# Design review: a nanobody against a RidA family protein

The target is a RidA family protein from Algimonas, or possibly one domain of it.

Target sequence: MRRGPIYLALLSMTMLSACATTINAERSPESLLDTIVPASLAETYETLQYAPATRAGDMLYLSGVLAIMAEGETSIEPAIERSFDEIEMILAESGADWSDVVDVTSYTTDLDAHLGPLWGIKSERVGAPYPSWTLIGVDRLYGGDGAIIETKMTAYLPEP

Starting nanobody: QVQLVESGGGLVQAGGSLRLSCAASGRIPDHYGLGWFRQAPGKERDIVAAIALIGDNTYYADSVKGRFTISRDNAKNTVYLQMNSLKPEDTAVYYCNARNLLSVFNPGYDSWGQGTQVTVSS

Computed backbone of the complex, before any changes:
Amino acid sequence: MRRGPIYLALLSMTMLSACATTINAERSPESLLDTIVPASLAETYETLQYAPATRAGDMLYLSGVLAIMAEGETSIEPAIERSFDEIEMILAESGADWSDVVDVTSYTTDLDAHLGPLWGIKSERVGAPYPSWTLIGVDRLYGGDGAIIETKMTAYLPEP
Amino acid sequence: QVQLVESGGGLVQAGGSLRLSCAASGRIPDHYGLGWFRQAPGKERDIVAAIALIGDNTYYADSVKGRFTISRDNAKNTVYLQMNSLKPEDTAVYYCNARNLLSVFNPGYDSWGQGTQVTVSS
Repeated sequence: MRRGPIYLALLSMTMLSACATTINAERSPESLLDTIVPASLAETYETLQYAPATRAGDMLYLSGVLAIMAEGETSIEPAIERSFDEIEMILAESGADWSDVVDVTSYTTDLDAHLGPLWGIKSERVGAPYPSWTLIGVDRLYGGDGAIIETKMTAYLPEP
Repeated sequence: QVQLVESGGGLVQAGGSLRLSCAASGRIPDHYGLGWFRQAPGKERDIVAAIALIGDNTYYADSVKGRFTISRDNAKNTVYLQMNSLKPEDTAVYYCNARNLLSVFNPGYDSWGQGTQVTVSS
């Protein structure tokens, strides 16, 4: 009696059990949260215990980046430029750039005074297709003296 | 403006210990870190250890992990570096530093002490 249908059925059930067991392999916490910590932000990450960026699947979440005026500065543009330099550094460390950004919120301590300078610098750096962008006035930002704008964003980085 | 004054440097044999102190004058905002950097002759100034004022969490360079301990006394506005198992390569000028942890692209805001010499003889 040399009929293969019993072996095929047993192989199918064995393969389904092996596939189910393989698919049911333990979930790694590291596979759910991938932190991106540029070397220049390692101290901040370790001591303040927040990530510059995290990747979960196809989504990249950046922490808010502050524009903070230097001591003695009398205009806000240099602080905004530095904050965008930091954003771009974090994006690059994540394997991203502005073209991957899908949503942005900026918080400002003075909406009337800061809109023009912010939008000017944003327009020079961020090309089409444009992400969604909300600008909101707030009472104050965490970051002490000179913290004027905080910008938070999310990017979409699908696997190749 | 915060002013920082280091003390506790000196000459010590390899395997020995020193404790550095850094007294801060003035208020330091919660989002700041206090830390120690060192500069050996002909080298760049490198971070050694740091402590955040909020939460007292610490950071150590790999070269000092397990040998050095940073701590602070909030009541005295002072940060300490306990240096154990000292090696000749730890020889440097040690600088206390206060820096805004949220503004790493703005180095002009850092406050520095004058430095204290640590010399480790072989």

The site includes target residues Ser40 to Tyr50, a largely helical stretch, and an acidic helical face carrying Asp85 and Glu86. Residues around Ile68 and the Tyr142 to Asp145 loop complete it.

Numbering is sequential along each chain, with no antibody scheme, and every swap is in the binder. All structures and outcomes are computed predictions of the interface, not measurements.

## 1. Ile54→Phe, Leu101→Phe, Tyr109→Arg

Engineered into the starting sequence, Ile54→Phe, Leu101→Phe and Tyr109→Arg loosen predicted binding. In CDR3, Phe101 adds packing on target Thr47, but Arg109 loses the tyrosine's hold on target Ile68, Met69 and Ala70. Phe54 in CDR2 remains peripheral. No single swap can be blamed.

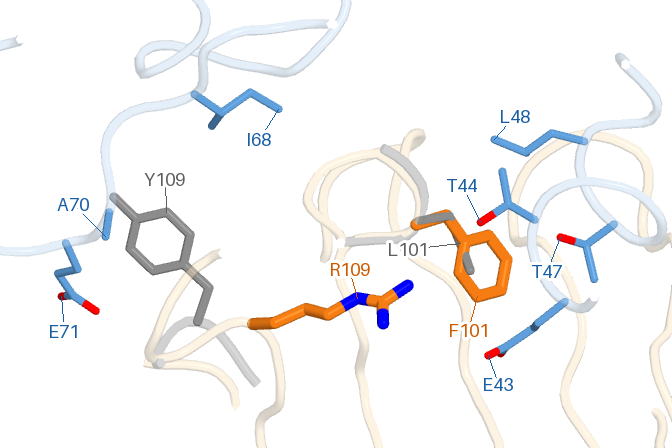
Leu101→Phe and Tyr109→Arg, with old side chains gray, new ones orange, and target residues including Thr47, Leu48 and Ile68 blue. Here and below, any dashes link polar atoms that lie close in one sampled model; some don't hold up in repeat predictions, and the text doesn't count them.

## 2. Gly55→Asn

The predicted outcome of Gly55→Asn is a gain in binding. This CDR2 glycine has no stable target contact, whereas the asparagine hydrogen-bonds to the backbone of target Thr47. That bond plausibly outweighs the packing lost between binder Asn57 and target Gln49. This mutant becomes the parent sequence.

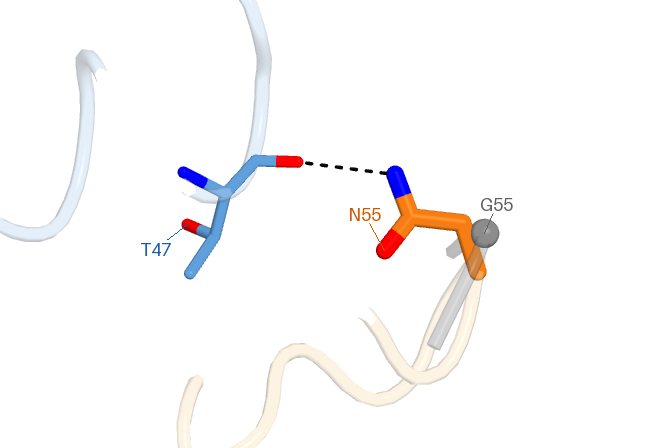
Gly55→Asn beside target Thr47.

## 3. Tyr109→Phe

Following Tyr109→Phe, modelled binding is essentially unaltered. Removing the hydroxyl costs a hydrogen bond to the backbone of target Met69, and packing on Ala70 goes too. A new bond from the backbone of binder Val104 to target Glu86 may compensate. The parent sequence keeps tyrosine.

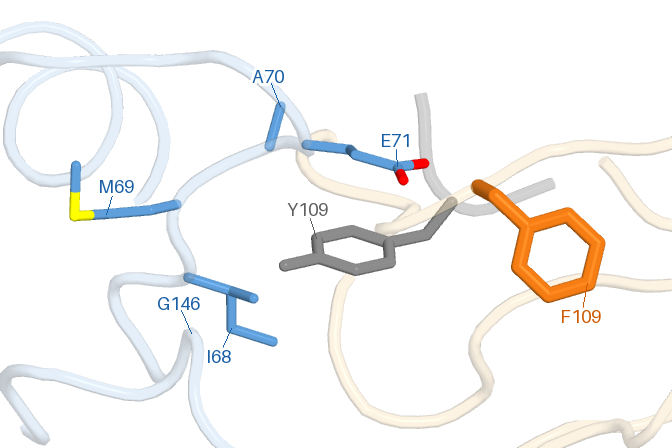
Tyr109→Phe with target Ile68, Met69 and Ala70.

## 4. Ala52→Gly

If Ala52→Gly is made, the nanobody is expected to bind worse. The alanine methyl in CDR2 rests against target Thr47, which glycine only grazes. Binder Asn55 also loses its bond to that threonine, although Asn57 gains contact with target Gln49. The methyl may help seat the loop, and it stays.

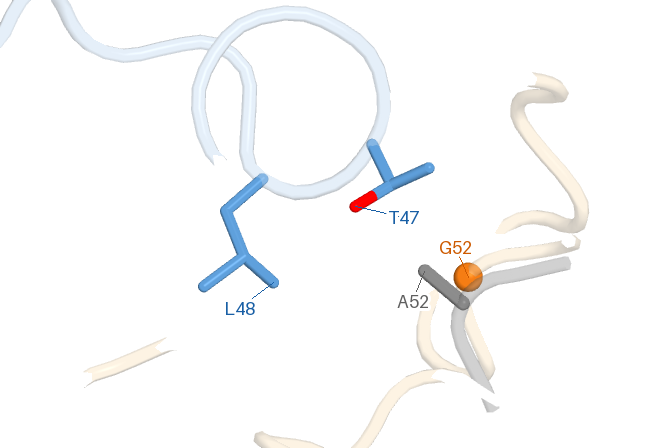
Ala52→Gly near target Thr47 and Leu48.

## 5. His31→Ala, Gly33→Ser, Ser103→Thr

Within the binder, His31→Ala, Gly33→Ser and Ser103→Thr together increase predicted affinity. In CDR1, Ala31 gives up a hydrogen bond to target Gly143 but still lies against it and Tyr142, while Ser33 gains a bond to target Glu43. In CDR3, Thr103 retains contact with target Ile68 and adds a bond to Glu86.

Elsewhere, binder Arg27 forms a salt bridge with target Asp145, and binder Pro29 and Asn100 engage the same loop. Hydroxyls suit carboxylates, and a smaller residue 31 may let CDR1 settle closer, but the contributions cannot be separated. All three swaps enter the parent sequence.

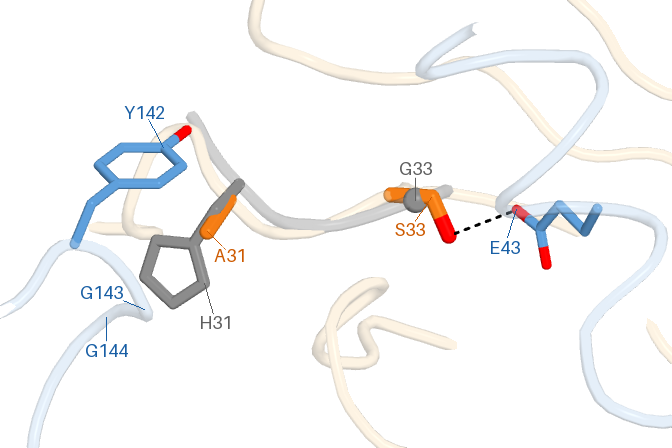
His31→Ala and Gly33→Ser with target Glu43, Tyr142 and Gly143.

## 6. Ala52→Tyr

Introduced into the parent sequence, Ala52→Tyr greatly loosens predicted binding. Tyrosine keeps contact with target Thr47 and hydrogen-bonds to Glu43, but the nanobody shifts and its Arg27 loses the salt bridge to target Asp145. The ring probably needs more room than this position offers.

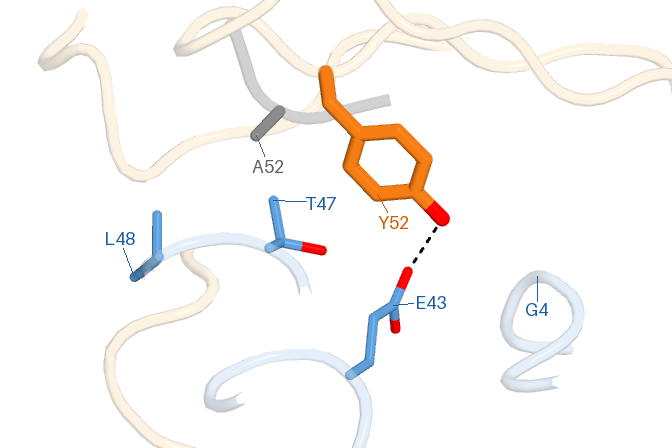
Ala52→Tyr with target Glu43, Thr47 and Leu48.

## 7. Ile54→Pro

The computed outcome of Ile54→Pro is a loss of binding. Both residues merely brush target Leu48 and Tyr142, so local contacts do not explain it. Proline may constrain CDR2 and act indirectly: binder Asp30 loses its hydrogen bond to target Tyr142, and binder Leu102 leaves target Gly143.

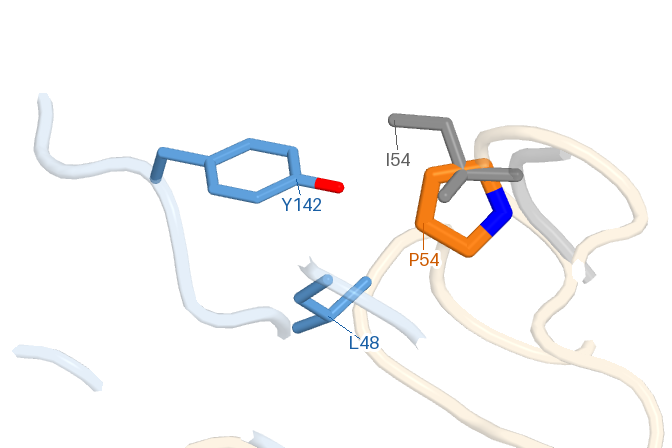
Ile54→Pro near target Leu48 and Tyr142.

## 8. Tyr59→Leu, Leu101→Ile, Val104→Ile

Following Tyr59→Leu, Leu101→Ile and Val104→Ile, predicted binding is reduced. Tyr59 in CDR2 spans target Ala42, Glu43 and Glu46, whereas leucine reaches only Glu46. Ile101 preserves the old contacts and Ile104 adds target Met89, making the lost ring the likeliest cause, though it is not isolated.

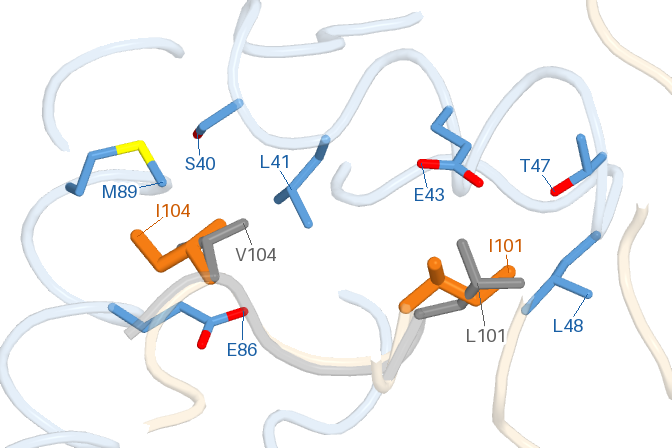
Val104→Ile and Leu101→Ile with target Leu41, Glu43, Leu48 and Met89.

## 9. Leu101→Pro, Leu102→Ile, Thr103→Ser

If Leu101→Pro, Leu102→Ile and Thr103→Ser are made, the nanobody is predicted to bind worse. These CDR3 positions lose packing on target Glu43, Tyr50 and Ile68 respectively, although hydrogen bonds to target Thr44 and Glu86 survive. Side-chain shape appears to matter along this stretch.

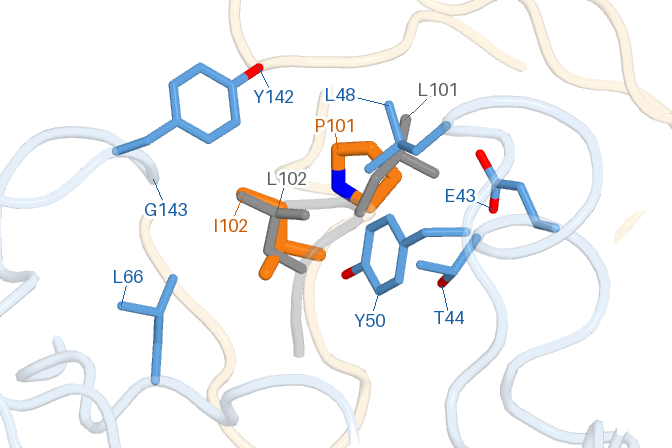
Leu102→Ile and Leu101→Pro with target Glu43, Leu48 and Tyr50.

## 10. Thr58→Leu, Tyr59→His, Phe105→Val

Together, Thr58→Leu, Tyr59→His and Phe105→Val sharply decrease the binder's modelled affinity. Position 58 remains marginal to the interface. His59 hydrogen-bonds to target Glu46 but loses Ala42, while Val105 gives up packing on target Asp85 and a backbone bond to Arg82. Shrinking both aromatic side chains plausibly costs more than the new bond returns.

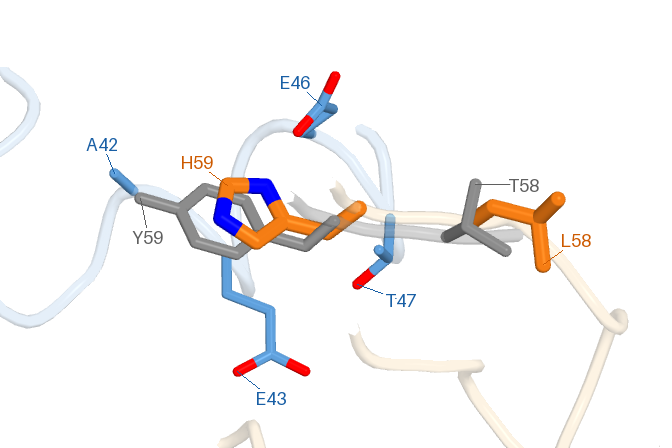
Tyr59→His and Thr58→Leu with target Ala42, Glu43, Glu46 and Thr47.

## 11. Ala52→His, Tyr59→Phe, Tyr109→Val

Built into the parent sequence, Ala52→His, Tyr59→Phe and Tyr109→Val greatly weaken predicted binding. His52 hydrogen-bonds to target Glu43 and Thr47, but Phe59 has no lasting contact. Val109 touches target Ile68 in place of Met69, Ala70 and Arg82. Bulk at binder position 52 may push its neighbours off the helix, though either tyrosine swap could also contribute.

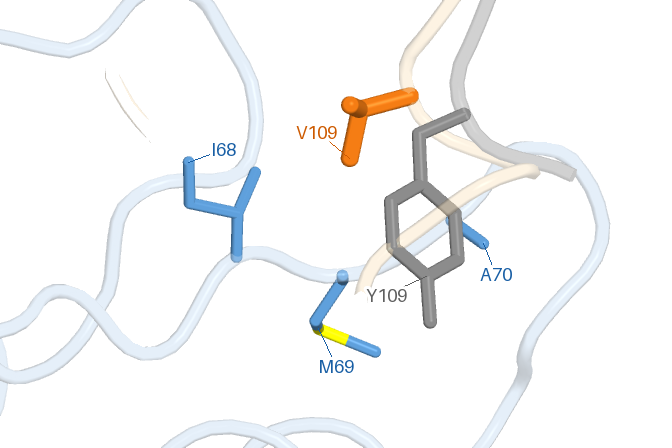
Tyr109→Val with target Ile68, Met69 and Ala70, the old binder overlaid on the new pose.

## 12. Val104→Ile

The outcome of Val104→Ile alone is no real change in predicted binding. Isoleucine retains target Ser40, Leu41 and Glu86 and reaches Met89, to no evident benefit. This suggests that the loss in mutant 8 comes from its other swaps. The parent sequence keeps valine.

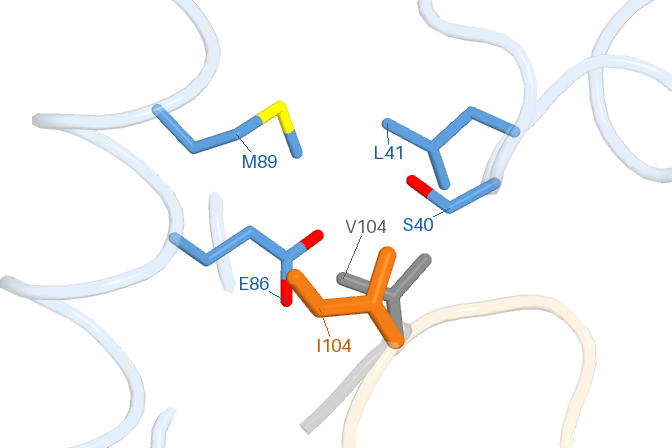
Val104→Ile with target Ser40, Leu41, Glu86 and Met89.

## 13. Asn57→Trp

Following Asn57→Trp, computed binding is much reduced. Tryptophan lies against target Thr47 and Gln49 but loses the asparagine's hydrogen bond to the Thr47 backbone. A compact polar group seems to suit this CDR2 position better than a large ring.

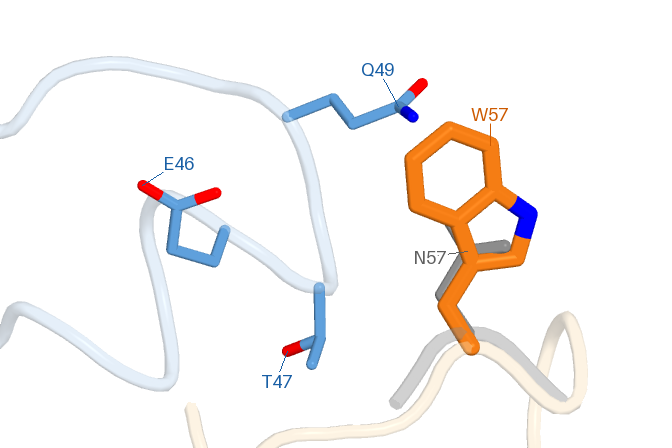
Asn57→Trp with target Glu46, Thr47 and Gln49.

## 14. Tyr59→Asn, Leu101→Met, Val104→Thr

With Tyr59→Asn, Leu101→Met and Val104→Thr, the nanobody is expected to bind far worse. Asn59 disengages from the helix, Met101 trades target Leu48 for Thr47, and Thr104 loses target Glu86. The salt bridge from binder Arg27 also disappears, so the damage may be spread across all three loops.

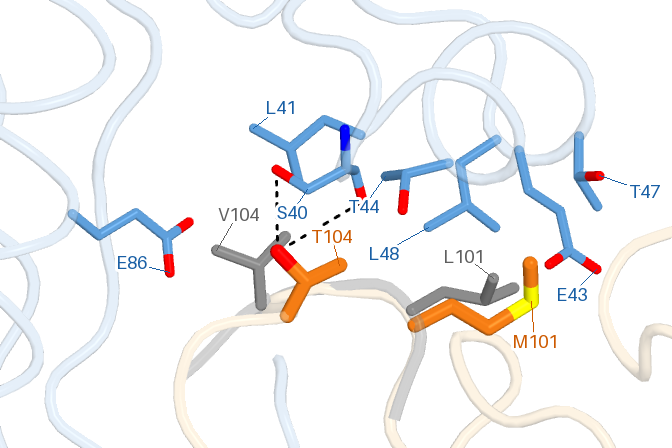
Leu101→Met and Val104→Thr with target Leu41, Thr47, Leu48 and Glu86.

## 15. Leu102→Ala

Within the binder, Leu102→Ala decreases predicted affinity. Leucine nestles among target Leu48, Tyr50, Leu66, Tyr142 and Gly143, while alanine makes only glancing contacts. It probably leaves this largely hydrophobic patch underfilled.

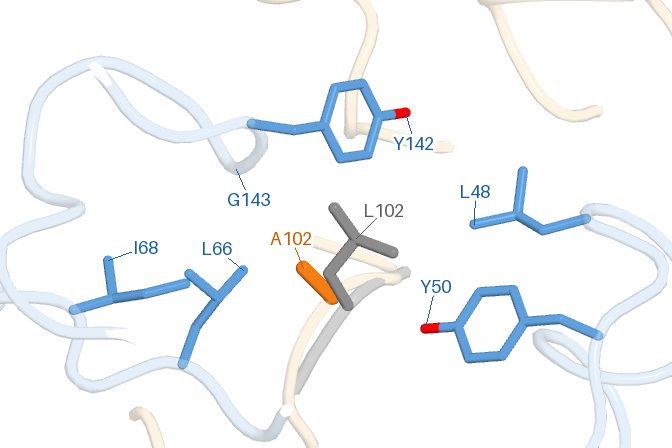
Leu102→Ala with target Leu48, Tyr50, Leu66 and Tyr142.

## The resulting design

The best design overall is mutant 5, carrying His31→Ala, Gly33→Ser, Gly55→Asn and Ser103→Thr. It is predicted to bind better than the starting nanobody, with moderate confidence in the modelled interface.

Final sequence: QVQLVESGGGLVQAGGSLRLSCAASGRIPDAYSLGWFRQAPGKERDIVAAIALINDNTYYADSVKGRFTISRDNAKNTVYLQMNSLKPEDTAVYYCNARNLLTVFNPGYDSWGQGTQVTVSS

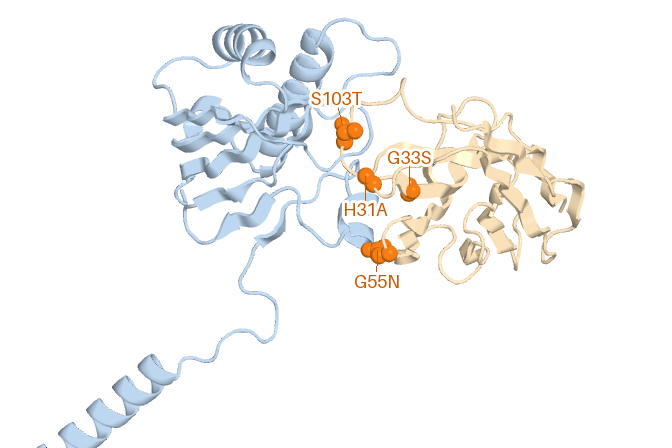
The final complex, with the target pale blue, the binder pale orange and side chains that differ from the start as orange spheres.

## What this target wants

In CDR3, the predictions favor leucine at 102 for the hydrophobic patch around target Leu48 and Tyr50. Combined swaps also support keeping binder Leu101 and Phe105, while position 104 accepts valine or isoleucine. Binder Tyr109 makes extensive contacts, yet phenylalanine is tolerated there in an earlier parent sequence.

Around target Thr47, they favor a compact CDR2, with alanine at 52 and asparagines at 55 and 57 bonding to the target backbone. Binder Tyr59 is worth retaining, since every mutant replacing it fares worse, although none changes it alone. The binder's Ala31, Ser33 and Thr103 are favored as a set, offering hydroxyls to target Glu43 and Glu86.

The predictions disfavor large rings at binder positions 52 and 57, glycine at 52, proline at 54 and trimming Leu102. An added contact is no assurance of better modelled binding, especially when existing ones are lost.